The binding site on Mediator of RNA polymerase II transcription subunit 22 from Lipomycetaceae poses a problem of mixed chemistry. Its helices present serines and threonines among charged, aliphatic and aromatic side chains, so a binder must cover nonpolar surface while replacing the hydrogen bonds that polar groups make with water.

Target sequence: MSTITPNPIQQSQQRIITINQRINEAANTIVSDYTSIVALAPVAGKDRTTTATETYEIEFHATSIVRAIEDLLMVSRSLKESWILGQVASSFQMNDERA

Starting nanobody (VHH, 124 residues): QLQLVESGGGLVQAGGSLRLSCTASGRTIQMGWFRQGPGKEREFVASIHMVVGITYYADSVKGRFTISRDNAKNTLYLQMNSLKSEDTAVYYCAKALRVTKRLGVIYYYGVDVWGKGTRVTVSS

Folding the sequences together gives this model.
């Protein structure tokens, strides 16, 4: 027998912890990547061309930001699904009470 | 070419402390420490974004090691406290393109410049 199956409250709490972790990690990634791009940009932005290596690094950070935003969209989808399921559960409860 | 020079390694008794330094010959953005123990693969220890100060630590060192920077000197530090025999390794300073954390797992990419390493031996 499995040791412990988390009850509904524990499962909800773990989902919240995981969601917060994902949001915090994505935010840190975006801040880090954006700052890296700004730091790699040429001083004044009007002057010397960025080397091929620096251009590649800037583009890599930009791609990473897009991926971090996609992670946030997945978190948003997960939150919407949880909220919708909560609304369905409440609606089902109300229907049961009327029945 | 970017060069990384580590220092501060040595022999220390378990429970002791050491501070590693890494001086970069030029500006760096994402920096970190890796280590390679006897007969083991090189593993991530800690990283810091030199501009914003966002840090990541391997679980095995979290709470015991502290990474920091001094941007005026292009220098990276690793303060190692409560050292264990498992911490015995050659410690490498490295430049990375990116370090991130997702669901508790640290991912690093574009580690393309390494120091020569500094040996840390923790005796019991």
């Amino acid at each position: 027998m499995s040791t412990i199956t988390p009850n509904p409250i524990q499962q909800s709490q773990q989902r919240i912890i995981t969601i917060n972790q994902r949001i915090n990690e994505a935010a840190n990634t975006i801040v880090s990547d954006y700052t890296s791009i700004v730091a790699l940009a040429p001083v004044a932005g009007k002057d010397r061309t960025t080397t091929a290596t620096e251009t590649y690094e800037i583009e890599f950070h930009a791609t990473s930001i897009v991926r971090a935003i996609e992670d946030l969209l997945m978190v948003s989808r997960s939150l919407k699904e949880s909220w919708i399921l909560g609304q369905v559960a409440s609606s089902f409860q109300m229907n049961d009470e009327r029945a | 070419q970017l060069q990384l020079v580590e220092s501060g390694g040595g022999l220390v008794q378990a429970g002791g402390s050491l501070r590693l330094s890494c001086t970069a010959s030029g500006r760096t953005i994402q920096m970190g420490w890796f280590r390679q123990g006897p007969g083991k693969e090189r593993e991530f220890v800690a990283s810091i974004h030199m501009v914003v100060g966002i840090t990541y630590y391997a679980d095995s060192v979290k709470g015991r090691f502290t990474i920091s920077r001094d941007n005026a000197k292009n220098t990276l530090y690793l303060q190692m406290n409560s050292l264990k025999s498992e911490d015995t390794a050659v410690y490498y300073c490295a430049k990375a393109l990116r370090v991130t954390k997702r669901l508790g797992v640290i991912y690093y990419y574009g580690v393309d410049v390494w120091g020569k390493g500094t040996r840390v031996t923790v005796s019991s």

All structures and effects on binding described here are computational predictions, not measurements. Numbering is sequential along each chain and follows no antibody scheme. Each mutant is made from and compared with the reference, the best design so far, which is initially the starting nanobody.

## Mutant 1: Y56->F

Y56->F is expected to reduce affinity. Binder Y56, at the edge of CDR2, only grazes target N28, yet without its hydroxyl the nanobody cannot be placed reliably. So marginal a contact does not explain the result.

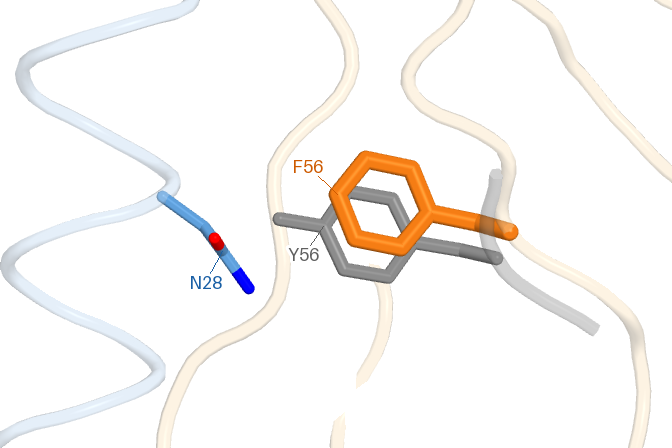
Binder Y56->F near target N28, with the old side chain gray, the new one orange and target residues blue. These views use one predicted model apiece and draw its polar contacts as dashes; a bond that most other predictions lack is treated as absent in the text.

## Mutant 2: I29->P

I29->P, in CDR1, is predicted to reduce affinity. The isoleucine rests against target S36, A39 and L40, whereas the mutant has no dependable binding mode. Proline has less reach and restricts the backbone, and either property could spoil this fit.

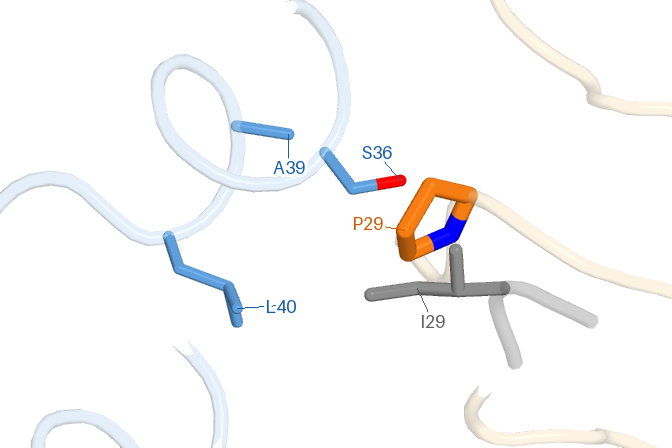
Binder I29->P beside target S36, A39 and L40.

## Mutant 3: R102->N

Reduced affinity is expected from R102->N, in CDR3. The arginine forms a salt bridge with target D71. Short, neutral asparagine cannot reproduce that pairing, which may be why the modelled complex becomes uncertain.

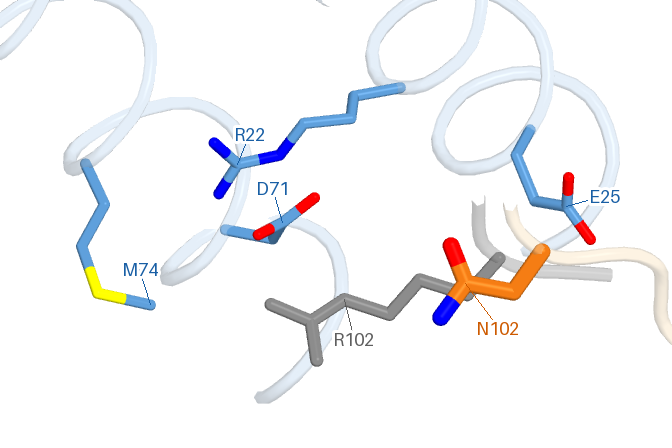
Binder R102->N with target R22, E25, D71 and M74.

## Mutant 4: Y108->P

Y108->P is expected to reduce affinity sharply. Binder Y108 has no persistent target contact, so direct interactions do not explain why the mutant lacks a credible pose. Proline may distort CDR3, including neighbouring Y109, which lies against target F60.

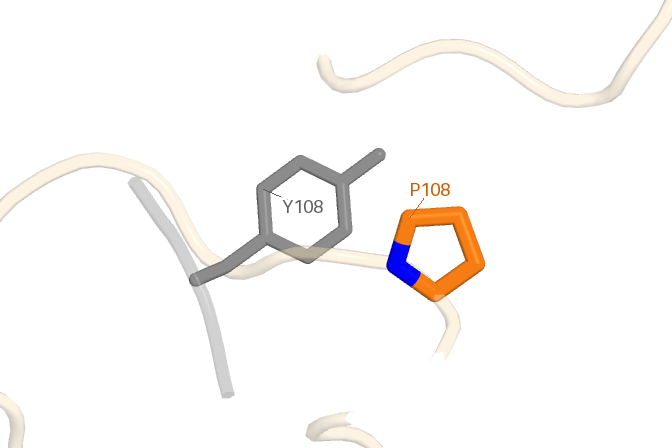
Binder Y108->P overlaid on the reference pose, with no target residue close enough to draw.

## Mutant 5: L103->I and G104->M

Together, L103->I and G104->M are predicted to reduce affinity greatly. Both original residues hydrogen-bond to target E25 through their backbones, and the leucine also touches target R22. The mutant cannot be positioned with confidence. Branching or bulk near the backbone may disturb this part of CDR3, but the mutations cannot be judged separately.

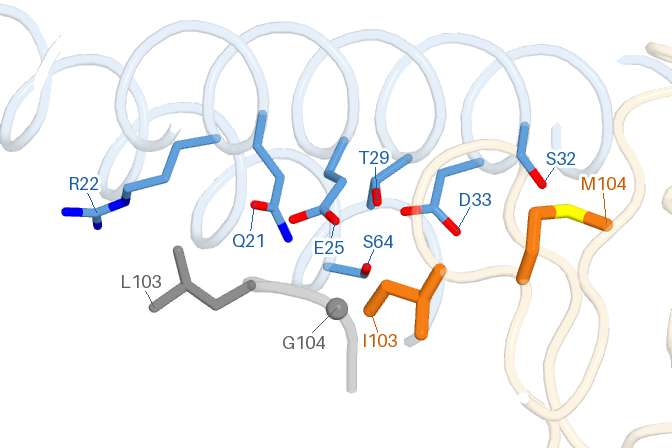
Binder L103->I and G104->M overlaid on the reference pose, near target residues including R22 and E25.

## Mutant 6: K101->V

K101->V is expected to reduce affinity. The lysine lies along target E25, and with valine no reliable arrangement emerges. A long, positive side chain plausibly suits this acidic neighbour better than a short, branched one, although no salt bridge is modelled.

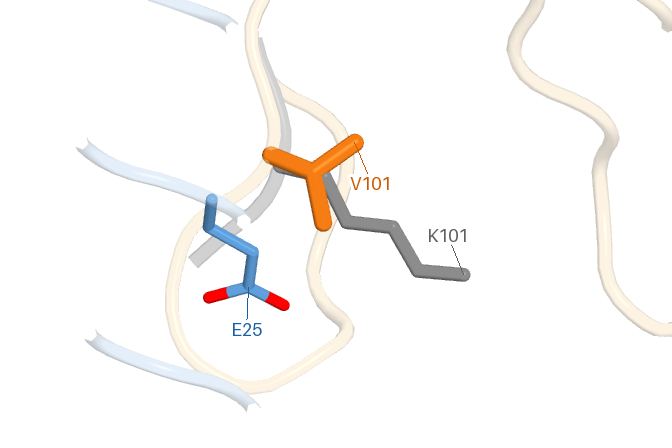
Binder K101->V beside target E25.

## Mutant 7: H49->N and G104->R

Combining H49->N with G104->R reduces predicted affinity. Binder H49 hydrogen-bonds to target S36 and the S32 backbone while resting on S32 and T35, and the backbone of binder G104 bonds to target E25. The mutant's placement is uncertain, and disruption at either site could be responsible.

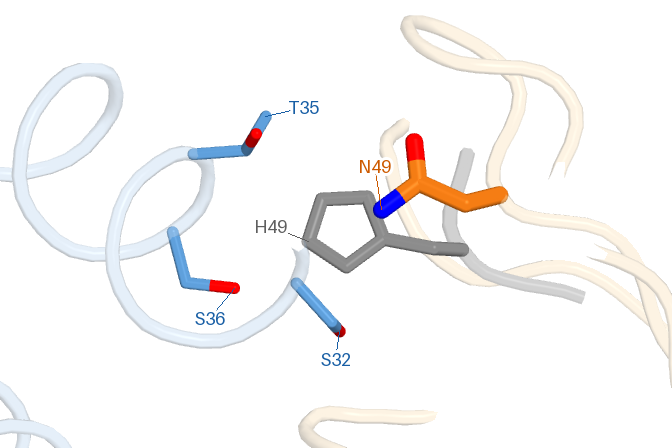
Binder H49->N with target S32, T35 and S36.

## Mutant 8: L97->F

L97->F is expected to leave affinity about unchanged. Either side chain at this CDR3 position meets target E57, F60 and H61, although binder R98 loses its packing against target S64 in the mutant. The ring appears to fit without adding much, and leucine stays.

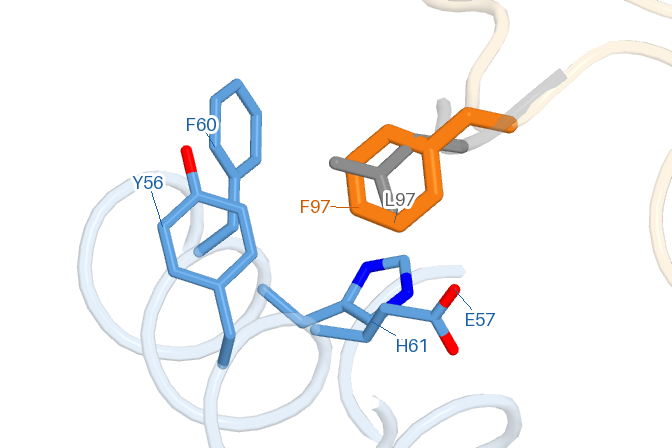
Binder L97->F among target Y56, E57, F60 and H61.

## Mutant 9: V51->Y and K101->H

The pair V51->Y and K101->H is expected to reduce affinity. In the reference, the valine contacts target T35 and the lysine target E25, but the mutant yields no trustworthy complex. Tyrosine may crowd the helix, or histidine may lack lysine's reach and charge.

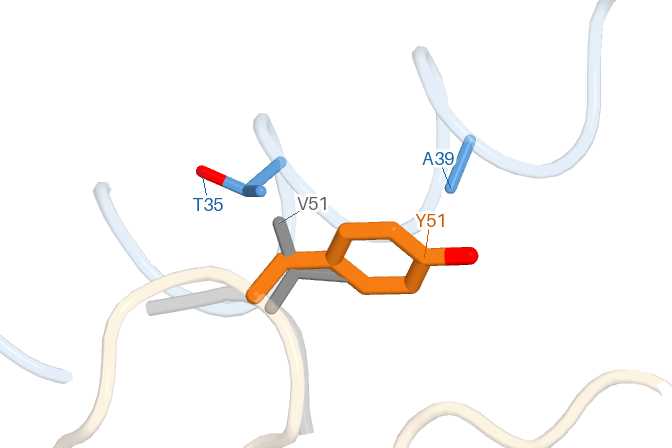
Binder V51->Y near target T35 and A39.

## Mutant 10: V52->N

V52->N, in CDR2, is expected to enhance affinity. Valine simply rests on target T35, whereas asparagine keeps that contact and adds hydrogen bonds to target S32 and T35. A small amide probably suits this hydroxyl-rich surface because it offers polar partners that valine cannot. This mutant becomes the reference.

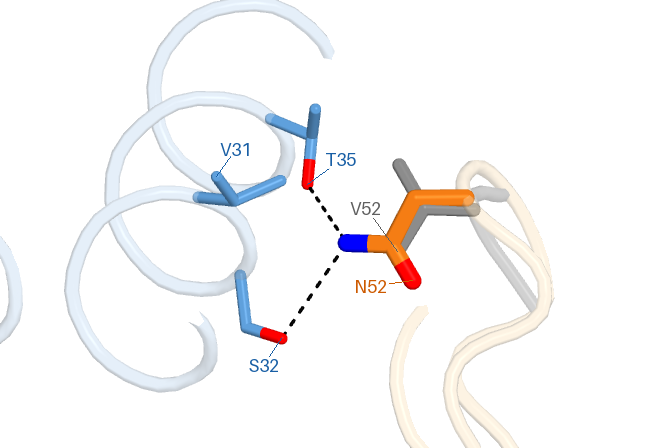
Binder V52->N with target V31, S32 and T35.

## Mutant 11: Q30->E and V51->I

Enhanced affinity is predicted for Q30->E with V51->I. Isoleucine retains valine's contact with target T35, and glutamate brushes target S32, where glutamine has no lasting contact. Elsewhere, binder Y109 gains a hydrogen bond to target Y56, while binder N52 loses its packing against target T35 and binder R98 its salt bridge with target D33. These mixed changes single out neither mutation, and both enter the reference.

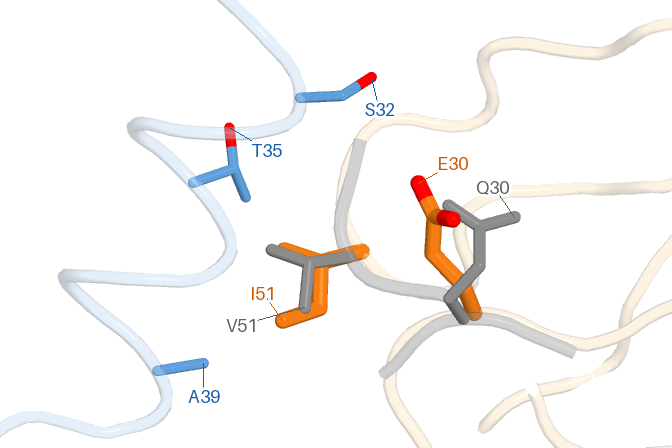
Binder V51->I and Q30->E near target S32, T35 and A39.

## Mutant 12: L103->N

L103->N makes little difference to expected affinity. Packing against target R22 disappears, but the backbone hydrogen bond to target E25 survives, suggesting that the main chain matters more here. The reference keeps leucine.

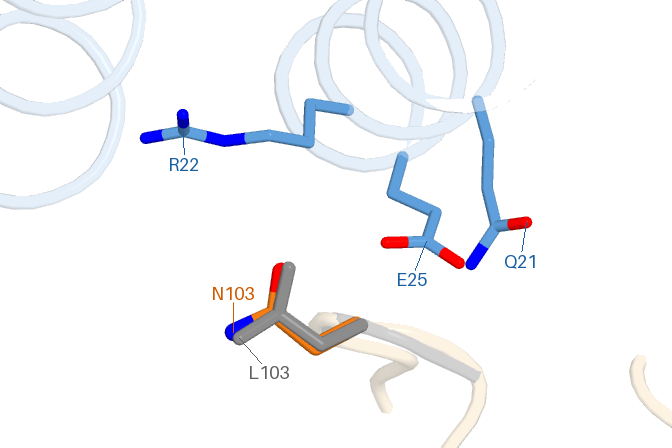
Binder L103->N beside target Q21, R22 and E25.

## Mutant 13: I54->S

I54->S is expected to reduce affinity substantially. This CDR2 isoleucine covers target N28 and V31, and with serine the nanobody has no well-defined pose. A small polar side chain probably leaves the target valine poorly covered.

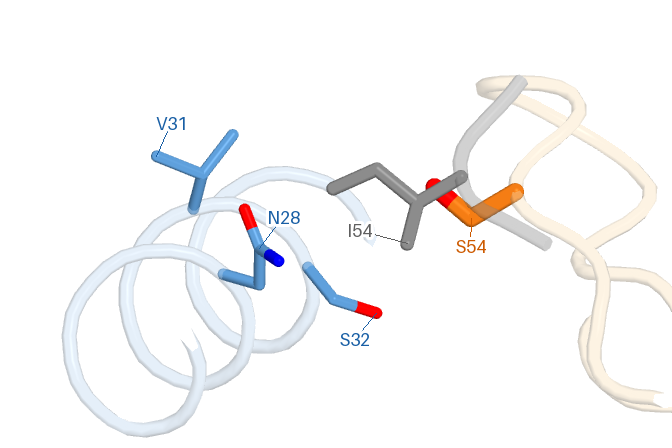
Binder I54->S with target N28, V31 and S32.

## Mutant 14: I29->R

For I29->R, the prediction is reduced affinity. Arginine still touches target S36 and L40 and gains a salt bridge with target E57, but loses target A39. Binder N52 regains packing against target T35, while binder Y109 loses its bond to target Y56. Taken with the proline result, this suggests that isoleucine's nonpolar fit is worth more than a new ion pair.

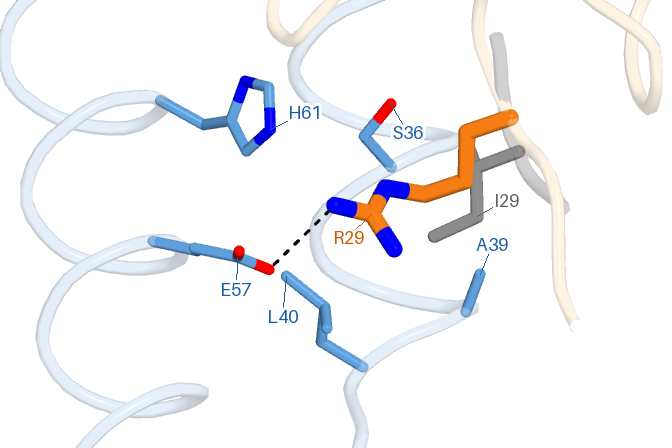
Binder I29->R among target S36, A39, L40, E57 and H61.

## Mutant 15: L103->K

Expected affinity is essentially the same with L103->K. Leucine's packing against target R22 gives way to a close approach of like charges, yet the backbone bond to target E25 holds. The side chain again seems secondary, and the mutation is not adopted.

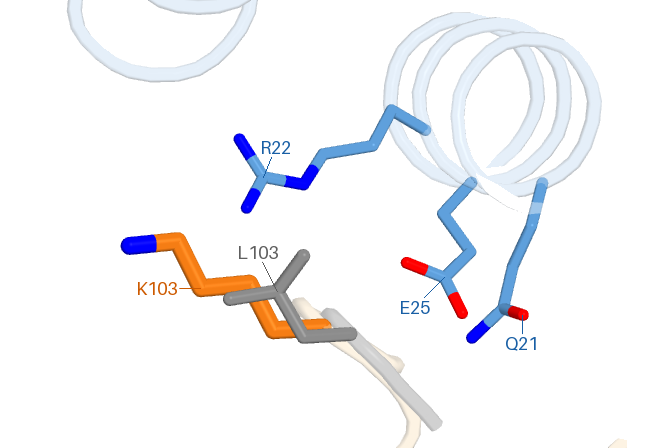
Binder L103->K beside target Q21, R22 and E25.

## Mutant 16: R98->K

R98->K is expected to enhance affinity. Like arginine, lysine contacts target F60 and hydrogen-bonds to target S64. It also packs against target H61 and S64 and restores the salt bridge with target D33, although binder Y109 loses its bond to target Y56. The compact ammonium group may fit here better than a broad guanidinium. This mutant becomes the reference.

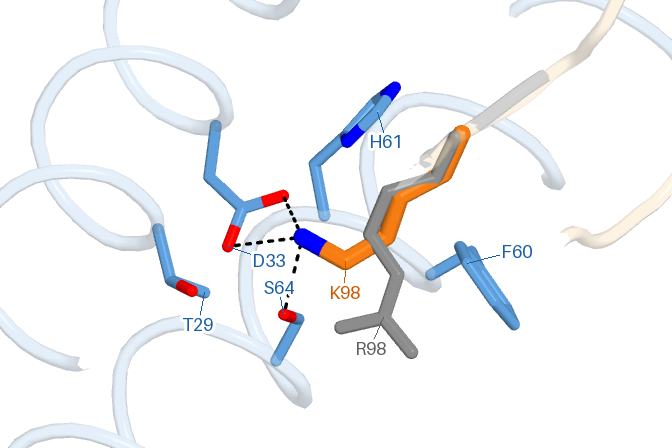
Binder R98->K among target T29, D33, F60, H61 and S64.

## Mutant 17: T100->I and K101->G

T100->I with K101->G is predicted to reduce affinity markedly. Isoleucine replaces a hydrogen bond to target T29 with simple packing, and glycine scarcely reaches target E25. The nanobody shifts: its R27 gains a hydrogen bond to the target A39 backbone, but its N52 and K98 lose theirs to target T35 and S64, respectively. Either mutation, or both, may unseat CDR3.

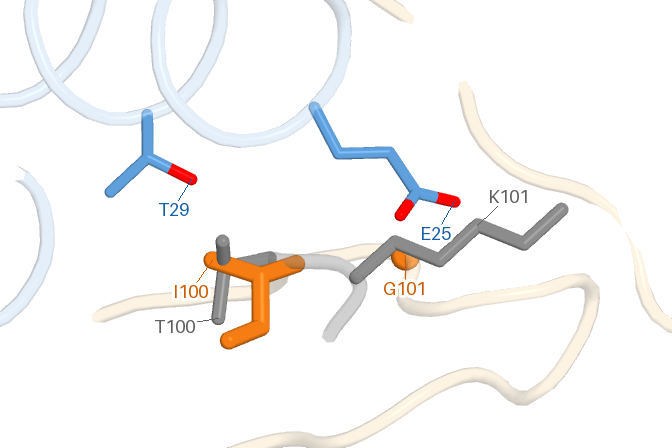
Binder T100->I and K101->G with target E25 and T29.

## Mutant 18: E30->T

No appreciable change in affinity is expected from E30->T. Glutamate only skims target S36 and H61 in the reference, and threonine makes no consistent contact. The position appears peripheral, and glutamate is retained.

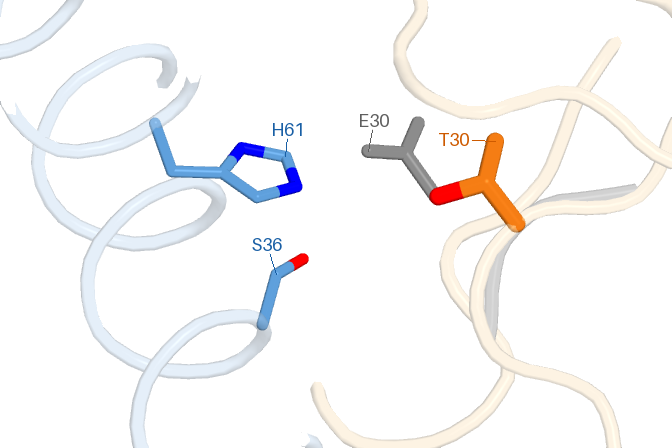
Binder E30->T near target S36 and H61.

## Mutant 19: H49->F and Y109->N

H49->F plus Y109->N is expected to reduce affinity strongly. Phenylalanine cannot make histidine's hydrogen bonds to target S32 and S36, and asparagine removes the ring that meets target F60. No convincing complex is obtained, and each mutation's share is unknown.

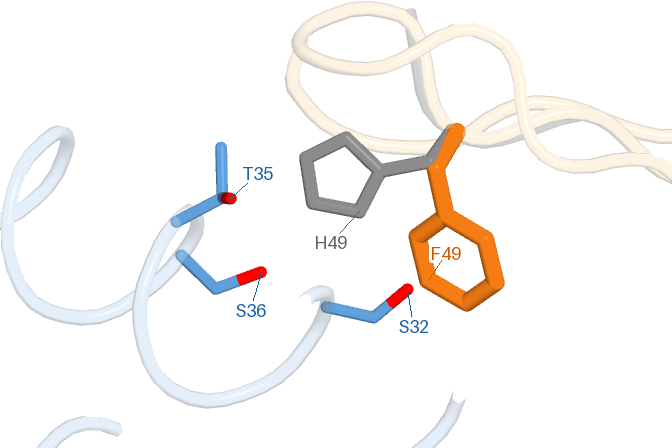
Binder H49->F overlaid on the reference pose, with target S32, T35 and S36.

## Final design and target preferences

The best design is mutant 16, which carries Q30->E, V51->I, V52->N and R98->K. Together these are expected to enhance affinity greatly over the start, although confidence in the predicted interface is moderate.

Final sequence: QLQLVESGGGLVQAGGSLRLSCTASGRTIEMGWFRQGPGKEREFVASIHMINGITYYADSVKGRFTISRDNAKNTLYLQMNSLKSEDTAVYYCAKALKVTKRLGVIYYYGVDVWGKGTRVTVSS

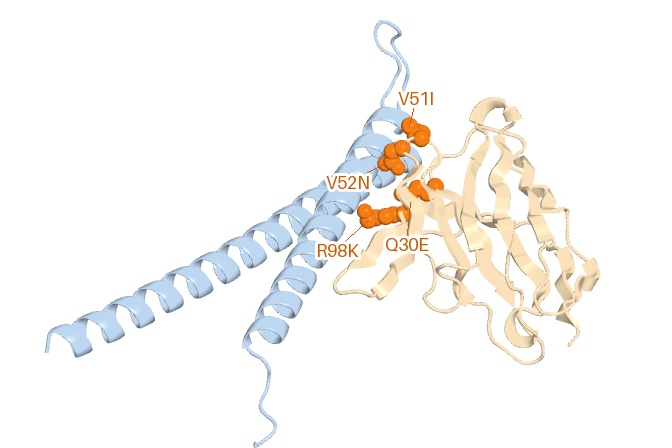
The final complex, with the target pale blue, the binder pale orange and side chains that differ from the start as orange spheres.

The predictions favor small or moderate-sized hydrogen-bonding groups opposite target S32, T35 and S36, supplied by binder H49 and N52. Around them they favor aliphatic cover: binder I29 against target A39 and L40, I51 against target T35, and I54 against target N28 and V31. In CDR3, they favor lysine at 98 for target D33, arginine at 102 for target D71 and lysine at 101 beside target E25. Binder L97 and Y109 cover target F60, T100 bonds to target T29, and the binder backbone at 103 and 104 engages target E25. Evidence for binder positions 49, 51, 100, 104 and 109 comes only from paired mutations.

Binder positions 30, 97 and 103 accept the single substitutions to threonine, phenylalanine, and asparagine or lysine, respectively, without predicted gain. The predictions disfavor proline at binder 29 or 108, arginine at 29, a small polar residue at 54, loss of the hydroxyl at 56, and short neutral side chains at 101 or 102.